Student: The target is YALI0A21098p from Yarrowia: MNTKELFGGALTALVPTSFADASQFRQVPDTQEVFVDDGPAEESLIFDILEKISDADDTAIKTHFGEIVAINGGESRIVTSEQLQGTEYPIWTCLGEQETKKWGKESEELTKVTICVALIRLEKVSTDIVISYNVLKGERAQEGYERLKEIAKSFKVNDWNLFG

The starting nanobody, numbered sequentially, is: QVQLVESGGGLVQAGGSLRLSCAASGRFLVPYISGWFRQAPGKEREFVAAIKLVGGSTYYADSVKGRFTISRDNAKNTVYLQMNSLKPEDTAVYYCAAGLSSSGYDTADEYNYWGQGTQVTVSS

A model of the two together, with the target as the first chain:
């Protein structure tokens, strides 16, 4: 993974070297940075700048995961959750699964997407940074989660004026 | 939630043209494939065309090759279906769809998100 400039260089984080900036292929909201892999795994990485929610730190990750899955639609669960240790900012992570409902099927065959989420809370600026790493193939779920945690640990704020 | 909204349907004479649009919104998943399907009364939903997010490869059903063109405007998050040389057999409700994976691009069951559809009627 290599360090990438995000939001004009105000933020930096590690991004897998094979991932491309999705703004080449679609419009991305000003509050997001999106990276996509064109390999067969078709994984994606999203950084999102949100207002800090009022939830306590250990609850806030669950609320943010819930909002992501509500936007996507479908049933979901959190498989594991942890707080990263020794970080400059509070960082909580979770590995979650979301069922995707395919058109015309009521089959018992489950199609699941792994959604790995990191929450970095920037109290100074009342901001929640939400990072998600999406994995389509279940056998890659744990590797995707380890990548997400490494990306979250690498996160830096270089210019606080981004927030206001 | 991911939302897809079709527009551009209507009534047209055989030999005419229509351009369908599909506007997409949503924040936390990246669909790797966008496609068009159609369904005539009494028939199953059938594949029309698809375009990959990365690389922009396009795919067409044999029945529309040479007449229909799928394209994407990245700045507007919009996928288009340009339909030329329309035939009465093209009459159907046209659905925009998006899939999380580009594998199975011609199979409706592999798409995760669907619009409500827009009617296209081609008169003889």
């Amino acid at each position: 993974m290599n360090t990438k400039e995000l939001f004009g260089g105000a933020l930096t984080a590690l991004v897998p070297t094979s991932f491309a900036d999705a703004s080449q292929f679609r419009q991305v909201p000003d509050t997001q940075e999106v990276f996509v892999d064109d390999g067969p795994a078709e994984e994606s990485l999203i950084f999102d700048i949100l207002e800090k929610i009022s939830d306590a730190d250990d609850t806030a990750i669950k609320t943010h995961f819930g909002e992501i899955v509500a936007i996507n639609g479908g049933e979901s669960r959190i498989v594991t959750s942890e707080q990263l240790q020794g970080t400059e900012y509070p960082i909580w992570t979770c590995l979650g699964e979301q069922e995707t409902k395919k058109w015309g099927k009521e089959s018992e065959e489950l199609t699941k997407v792994t959604i790995c989420v990191a929450l970095i809370r920037l109290e100074k600026v009342s901001t929640d940074i939400v990072i998600s790493y999406n994995v389509l193939k279940g056998e890659r779920a744990q590797e995707g989660y380890e990548r997400l945690k490494e990306i979250a640990k690498s996160f830096k704020v270089n210019d606080w004026n981004l927030f206001g | 939630q991911v939302q897809l909204v079709e527009s551009g349907g209507g009534l047209v004479q055989a030999g005419g043209s229509l351009r369908l649009s599909c506007a997409a919104s949503g924040r936390f998943l990246v669909p790797y494939i966008s496609g068009w399907f159609r369904q005539a009364p009494g028939k199953e939903r059938e594949f029309v065309a698809a375009i990959k997010l990365v690389g922009g490869s396009t795919y067409y059903a044999d029945s529309v090759k040479g007449r229909f063109t799928i394209s994407r405007d990245n700045a507007k998050n919009t996928v288009y279906l340009q339909m030329n040389s329309l035939k009465p057999e093209d009459t159907a409700v046209y659905y925009c769809a998006a899939g999380l994976s580009s594998s199975g691009y011609d199979t409706a069951d592999e798409y995760n998100y669907w619009g409500q559809g827009t009617q296209v009627t081609v008169s003889s």

Tutor: None of these binders has been made or tested, so all structures and binding effects are predictions.

Student: The first design combines F28I, Y32W and V54I. Binder F28 rests against target D48, I68 and I71, binder Y32 against target V36 and E42, and binder V54 against target F25 and D38. Is this a predicted improvement or a regression in binding?

Tutor: A large regression. No reliable pose emerges, so contacts cannot explain it, and no single mutation can be blamed.

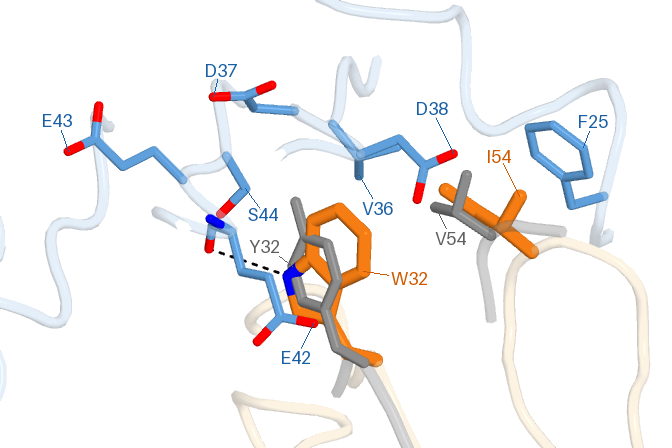
Y32W and V54I are shown near target F25, V36, D38 and E42, with old side chains gray, new ones orange and target residues blue. In every panel, a dashed line is a polar contact in that particular model; the description keeps to bonds found in a majority of the models.

Student: F28L alone replaces the ring lying against target D48, I68 and I71, at a position whose backbone hydrogen-bonds to target N134. Does it outperform the running best?

Tutor: No, it is predicted to underperform. Leucine only grazes target Q32, I46 and I71, the backbone bond goes, and binder A108 leaves target W103. This pocket probably needs a broad, flat ring to fill it.

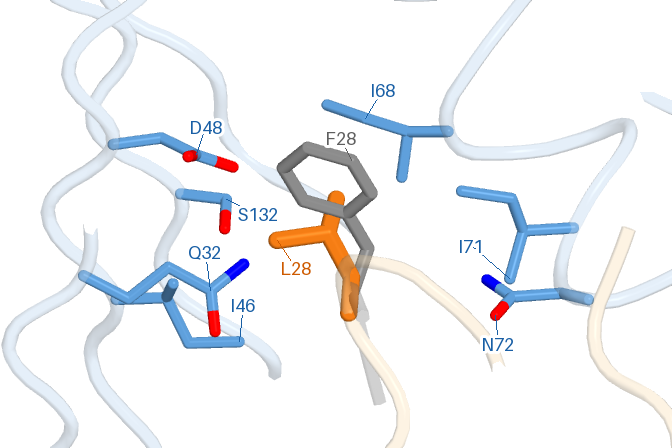
F28L is shown among target Q32, I46, D48, I68 and I71.

Student: F28I changes that same pocket residue, while N112H replaces a hydrogen-bond partner of target T100. What outcome would you anticipate for the pair?

Tutor: A large decline in predicted binding, with no dependable pose. Losing the ring is a plausible cause, though the histidine may contribute.

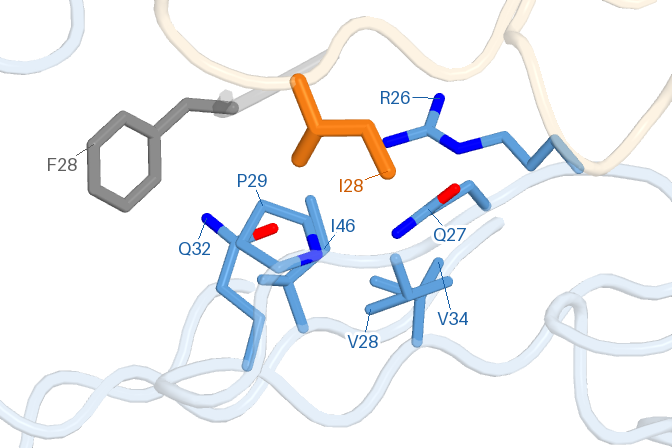
F28I is shown with the variant laid onto the earlier design's pose, near target R26, Q32, V34 and I46.

Student: Binder L53 touches target F25, and binder S101 hydrogen-bonds to target E42. Is L53I with S101I an improvement or a regression?

Tutor: A large predicted regression, and the binder cannot be placed with confidence. Isoleucine has no hydroxyl to offer the glutamate, which may matter, but neither mutation is tried alone.

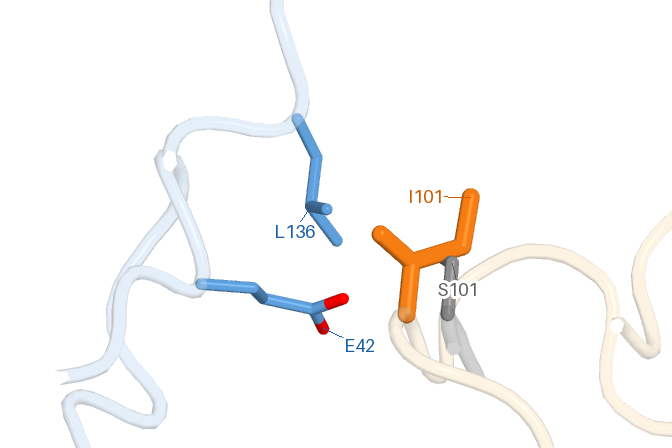
S101I is shown beside target E42 and L136.

Student: Next come L29D and Y32R. Binder L29 leans on target N72, while binder Y32 contacts target V36 and E42 and hydrogen-bonds to the backbone of target D37 and E43. Does this design outperform the running best?

Tutor: No, they are predicted to perform alike, so the starting design stays. Binder R32 keeps the tyrosine's contacts and adds a bond to the backbone of target E42. Binder D29 trades its packing for a backbone bond to target R26, and binder A108 leaves target W103. Arginine's long chain and hydrogen-bond donors seem able to stand in for tyrosine.

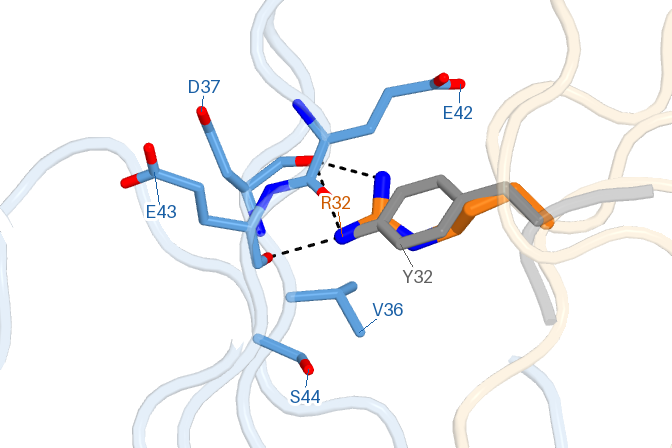
Y32R is shown with target V36, D37, E42 and E43.

Student: What would you anticipate from L29N with V30Y? The leucine touches target N72, and the valine sits against target V36 and S44.

Tutor: A decline in predicted binding. Binder N29 finds no lasting partner, while binder Y30 reaches target R26, V34 and I46 and hydrogen-bonds to target Q32. Binder N74, N77 and D109 lose contacts as others form, so the bulky ring may shift how the nanobody sits.

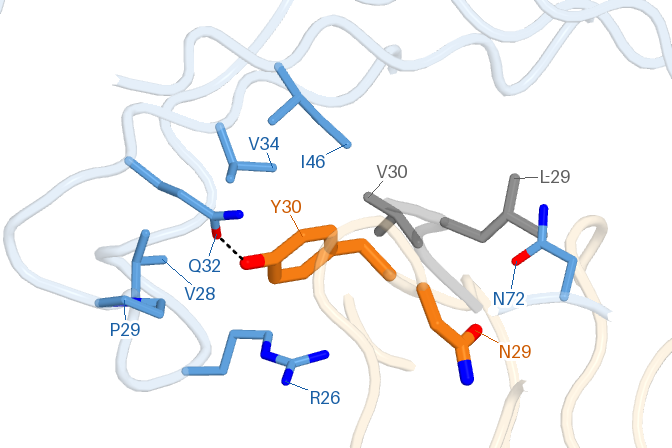
V30Y and L29N are shown near target R26, Q32, V34, I46 and N72.

Student: Binder S102 hydrogen-bonds to target E42 through both backbone and side chain. Is S102V an improvement or a regression?

Tutor: A predicted regression, without a trustworthy pose. Valine removes the hydroxyl and adds a branch close to the backbone, which might disturb the loop's approach to the glutamate.

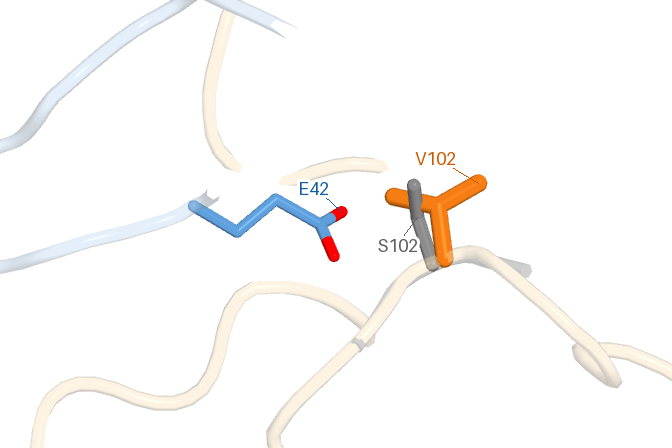
S102V is shown beside target E42.

Student: F28I with Y32K replaces the rings that contact target I68 and I71 and target V36 and E42, respectively. Does it outperform the running best?

Tutor: No, it is predicted to underperform by a wide margin, and its placement is uncertain. Every design containing F28I has fared this way, which casts suspicion on that mutation and leaves lysine's own effect unknown.

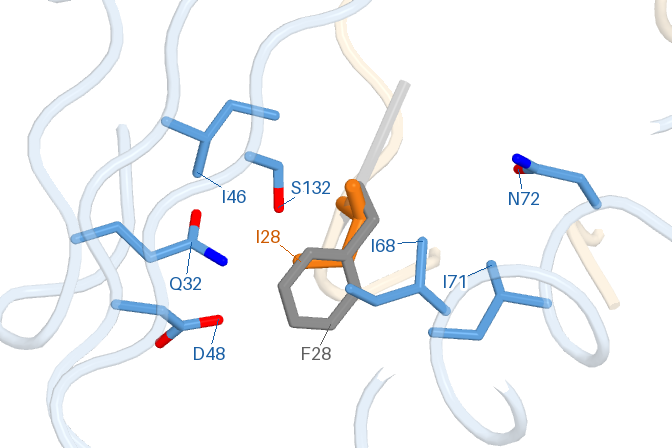
F28I is shown among target I46, D48, I68 and I71.

Student: What would you anticipate from V30S alone, at the contact with target V36 and S44?

Tutor: A large decline in computed binding, with no settled pose. Serine is smaller and polar, so it probably gives up useful nonpolar packing. Together with the V30Y design, this suggests a preference for a compact hydrophobic side chain.

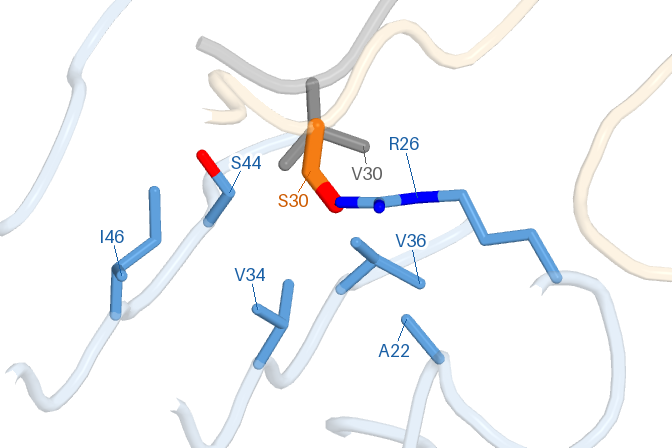
V30S is shown with target V34, V36, S44 and I46.

Student: S102T alters a hydrogen-bond partner of target E42, and Y113R replaces a residue that just brushes target N72. Together, are they an improvement or a regression?

Tutor: A large predicted regression, with no reliable contacts to interpret. Threonine keeps a hydroxyl but branches like valine, so branching may be unwelcome at binder position 102. The arginine could also be responsible.

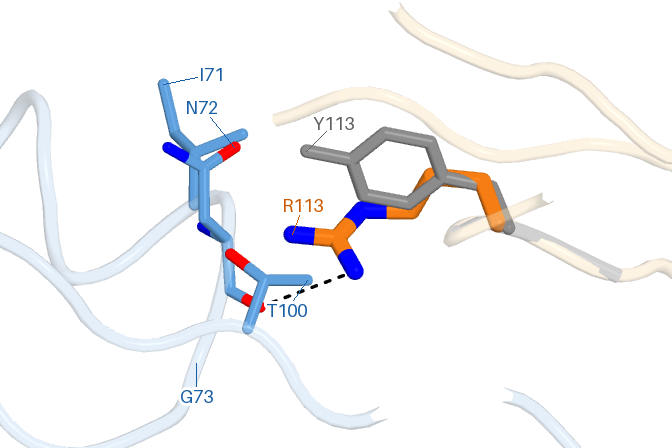
Y113R is shown near target I71, N72, G73 and T100.

Student: Now take L53W, Y111M and Y113F. Binder L53 rests on target F25, while binder Y111 skims target K102 and W103, and binder Y113 skims target N72. Does this design outperform the running best?

Tutor: No, its predicted binding is far poorer, and no clear pose emerges. Tryptophan might crowd target F25, but its effect cannot be separated from those of the other mutations.

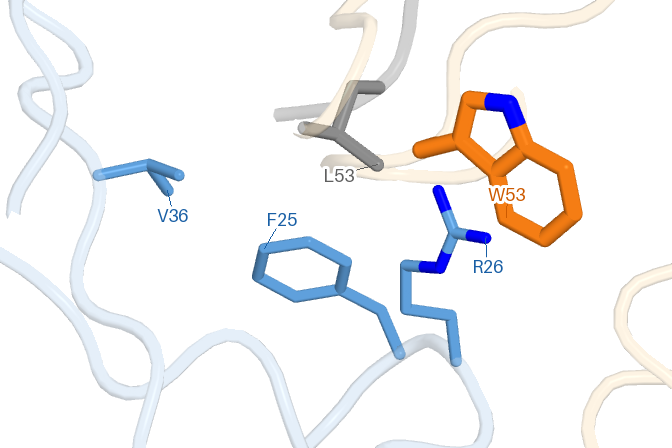
L53W is shown with target F25, R26 and V36.

Student: What would you anticipate from F28Y, in the pocket formed by target D48, I68 and I71?

Tutor: An improvement in predicted binding, making this the running best. Binder Y28 keeps the packing against both isoleucines and the backbone bond to target N134, and it gains a hydrogen bond to target D48. Tyrosine probably suits a pocket with nonpolar walls and an acidic edge. The gain comes even though binder N74 loses its bond to target F25 and binder D109 leaves target K105.

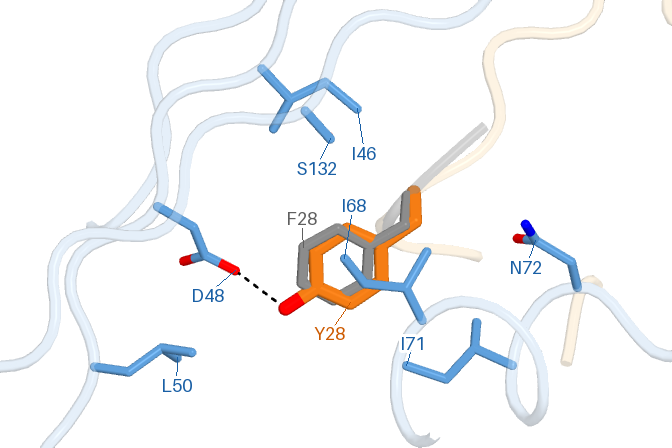
F28Y is shown among target I46, D48, L50, I68 and I71.

Student: With F28Y carried forward, binder N112 only lightly touches target T100, K101 and K102. Is N112Y an improvement or a regression?

Tutor: A predicted regression. The tyrosine meets target T111, but binder A108 and Y111 lose contacts with target W103, and binder E110 loses its packing against target K102. The larger side chain may push CDR3 away from this target loop, outweighing gains elsewhere.

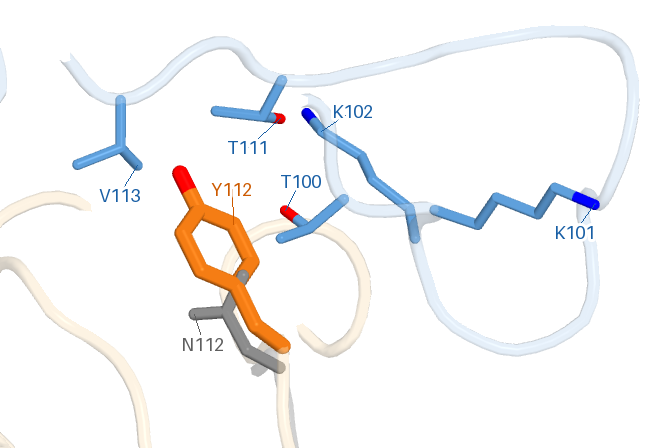
N112Y is shown near target T100, K101, K102 and T111.

Student: Consider L29E, V54M and D109I. Binder L29 touches target N72, binder V54 touches target F25, V36 and D38, and binder D109 lies near the like charge of target E106. Does this design outperform the running best?

Tutor: No, it is expected to underperform. Binder E29 hydrogen-bonds to target R26 and N72, binder M54 keeps the valine's partners, and binder I109 has no stable contact. Some contacts form elsewhere, but binder V2 and R72 lose bonds to the backbone of target I71 and F25, respectively. Such losses may outweigh any relief of charge repulsion.

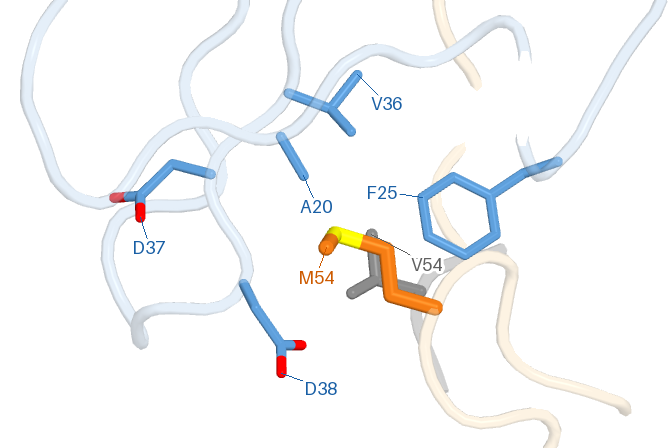
V54M is shown with target F25, V36 and D38.

Student: What would you anticipate from Y32R with E110W? The tyrosine contacts target V36, D37, E42 and E43, and the glutamate forms a salt bridge with target K102.

Tutor: An improvement in modelled binding, so both mutations join F28Y in the running best. Binder R32 lies along target E42 and hydrogen-bonds to the backbone of target D37 and E42, while binder W110 has no consistent partner. A positive charge plausibly suits this acidic patch, but neither mutation is isolated. With the salt bridge and contacts to target W103 lost, the contacts do not fully explain the gain.

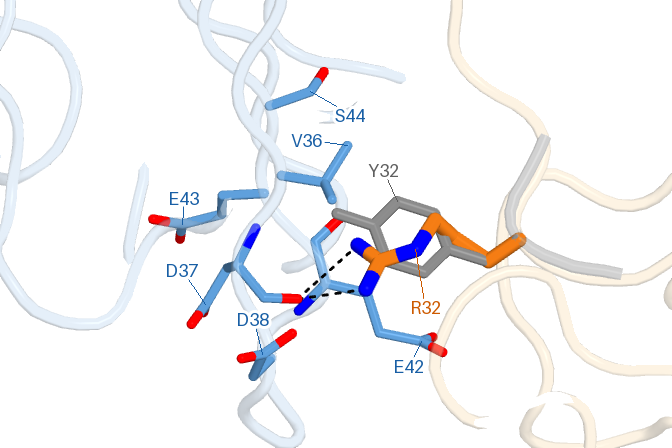
Y32R is shown near target V36, D37, D38, E42 and E43.

Student: Next are G26A, S102G and S103T. The backbone of binder G26 bonds to target R26, binder S102 bonds to target E42, and binder S103 has no regular partner. Is this an improvement or a regression?

Tutor: A predicted improvement, and all three are kept. Binder A26 and G102 preserve the backbone bonds, binder T103 grazes target E42, and binder R27 gains a hydrogen bond to target T31 and packing against target Q32. The hydroxyl at binder position 102 thus seems dispensable here. Glycine may ease the loop's fit, or alanine may steady CDR1, but the credit cannot be assigned.

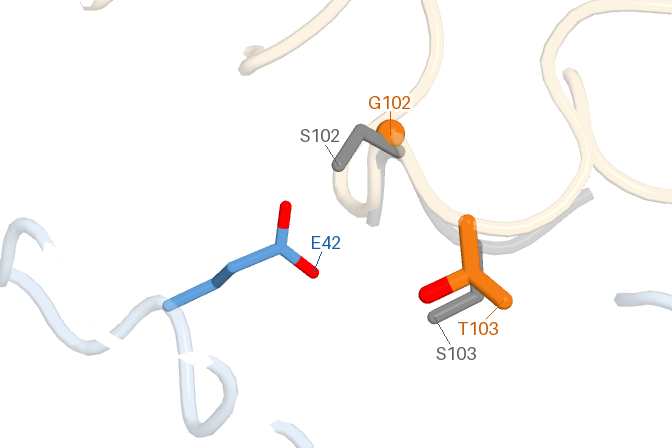
S102G and S103T are shown beside target E42.

Student: Which design is best overall?

Tutor: The one carrying G26A, F28Y, Y32R, S102G, S103T and E110W. It is predicted to bind far better than the start, with a confidently modelled interface: QVQLVESGGGLVQAGGSLRLSCAASARYLVPRISGWFRQAPGKEREFVAAIKLVGGSTYYADSVKGRFTISRDNAKNTVYLQMNSLKPEDTAVYYCAAGLSGTGYDTADWYNYWGQGTQVTVSS

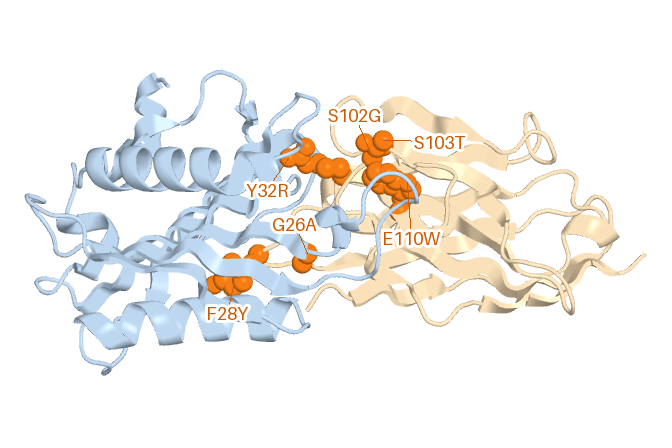
The whole final complex is shown with the target pale blue, the binder pale orange and side chains that differ from the start as orange spheres.

Student: So what does this target want from a binder?

Tutor: The predictions favor an interface centered on CDR1. At binder position 28 they favor tyrosine, whose ring meets target I68 and I71 while its hydroxyl reaches target D48, also the salt-bridge partner of binder R27. They prefer compact, nonpolar valine at binder position 30, and accept arginine at 32 to donate hydrogen bonds to the target backbone in an acidic patch.

In CDR3, they favor small residues facing target E42: serine at binder position 101, and glycine or serine at 102. Binder L53 and V54 cover target F25, and the framework's N74 and N77 hold the backbone around target Q27. Binder W110 contacts target E106 and L110 in the final model, though its own contribution is uncertain.

Single mutations argue against leucine at binder position 28, serine at 30, valine at 102 and tyrosine at 112. Isoleucine at 28, a bulky ring at 30 and replacements at 53 also look unfavorable in the predictions, but that evidence comes only from combined mutations.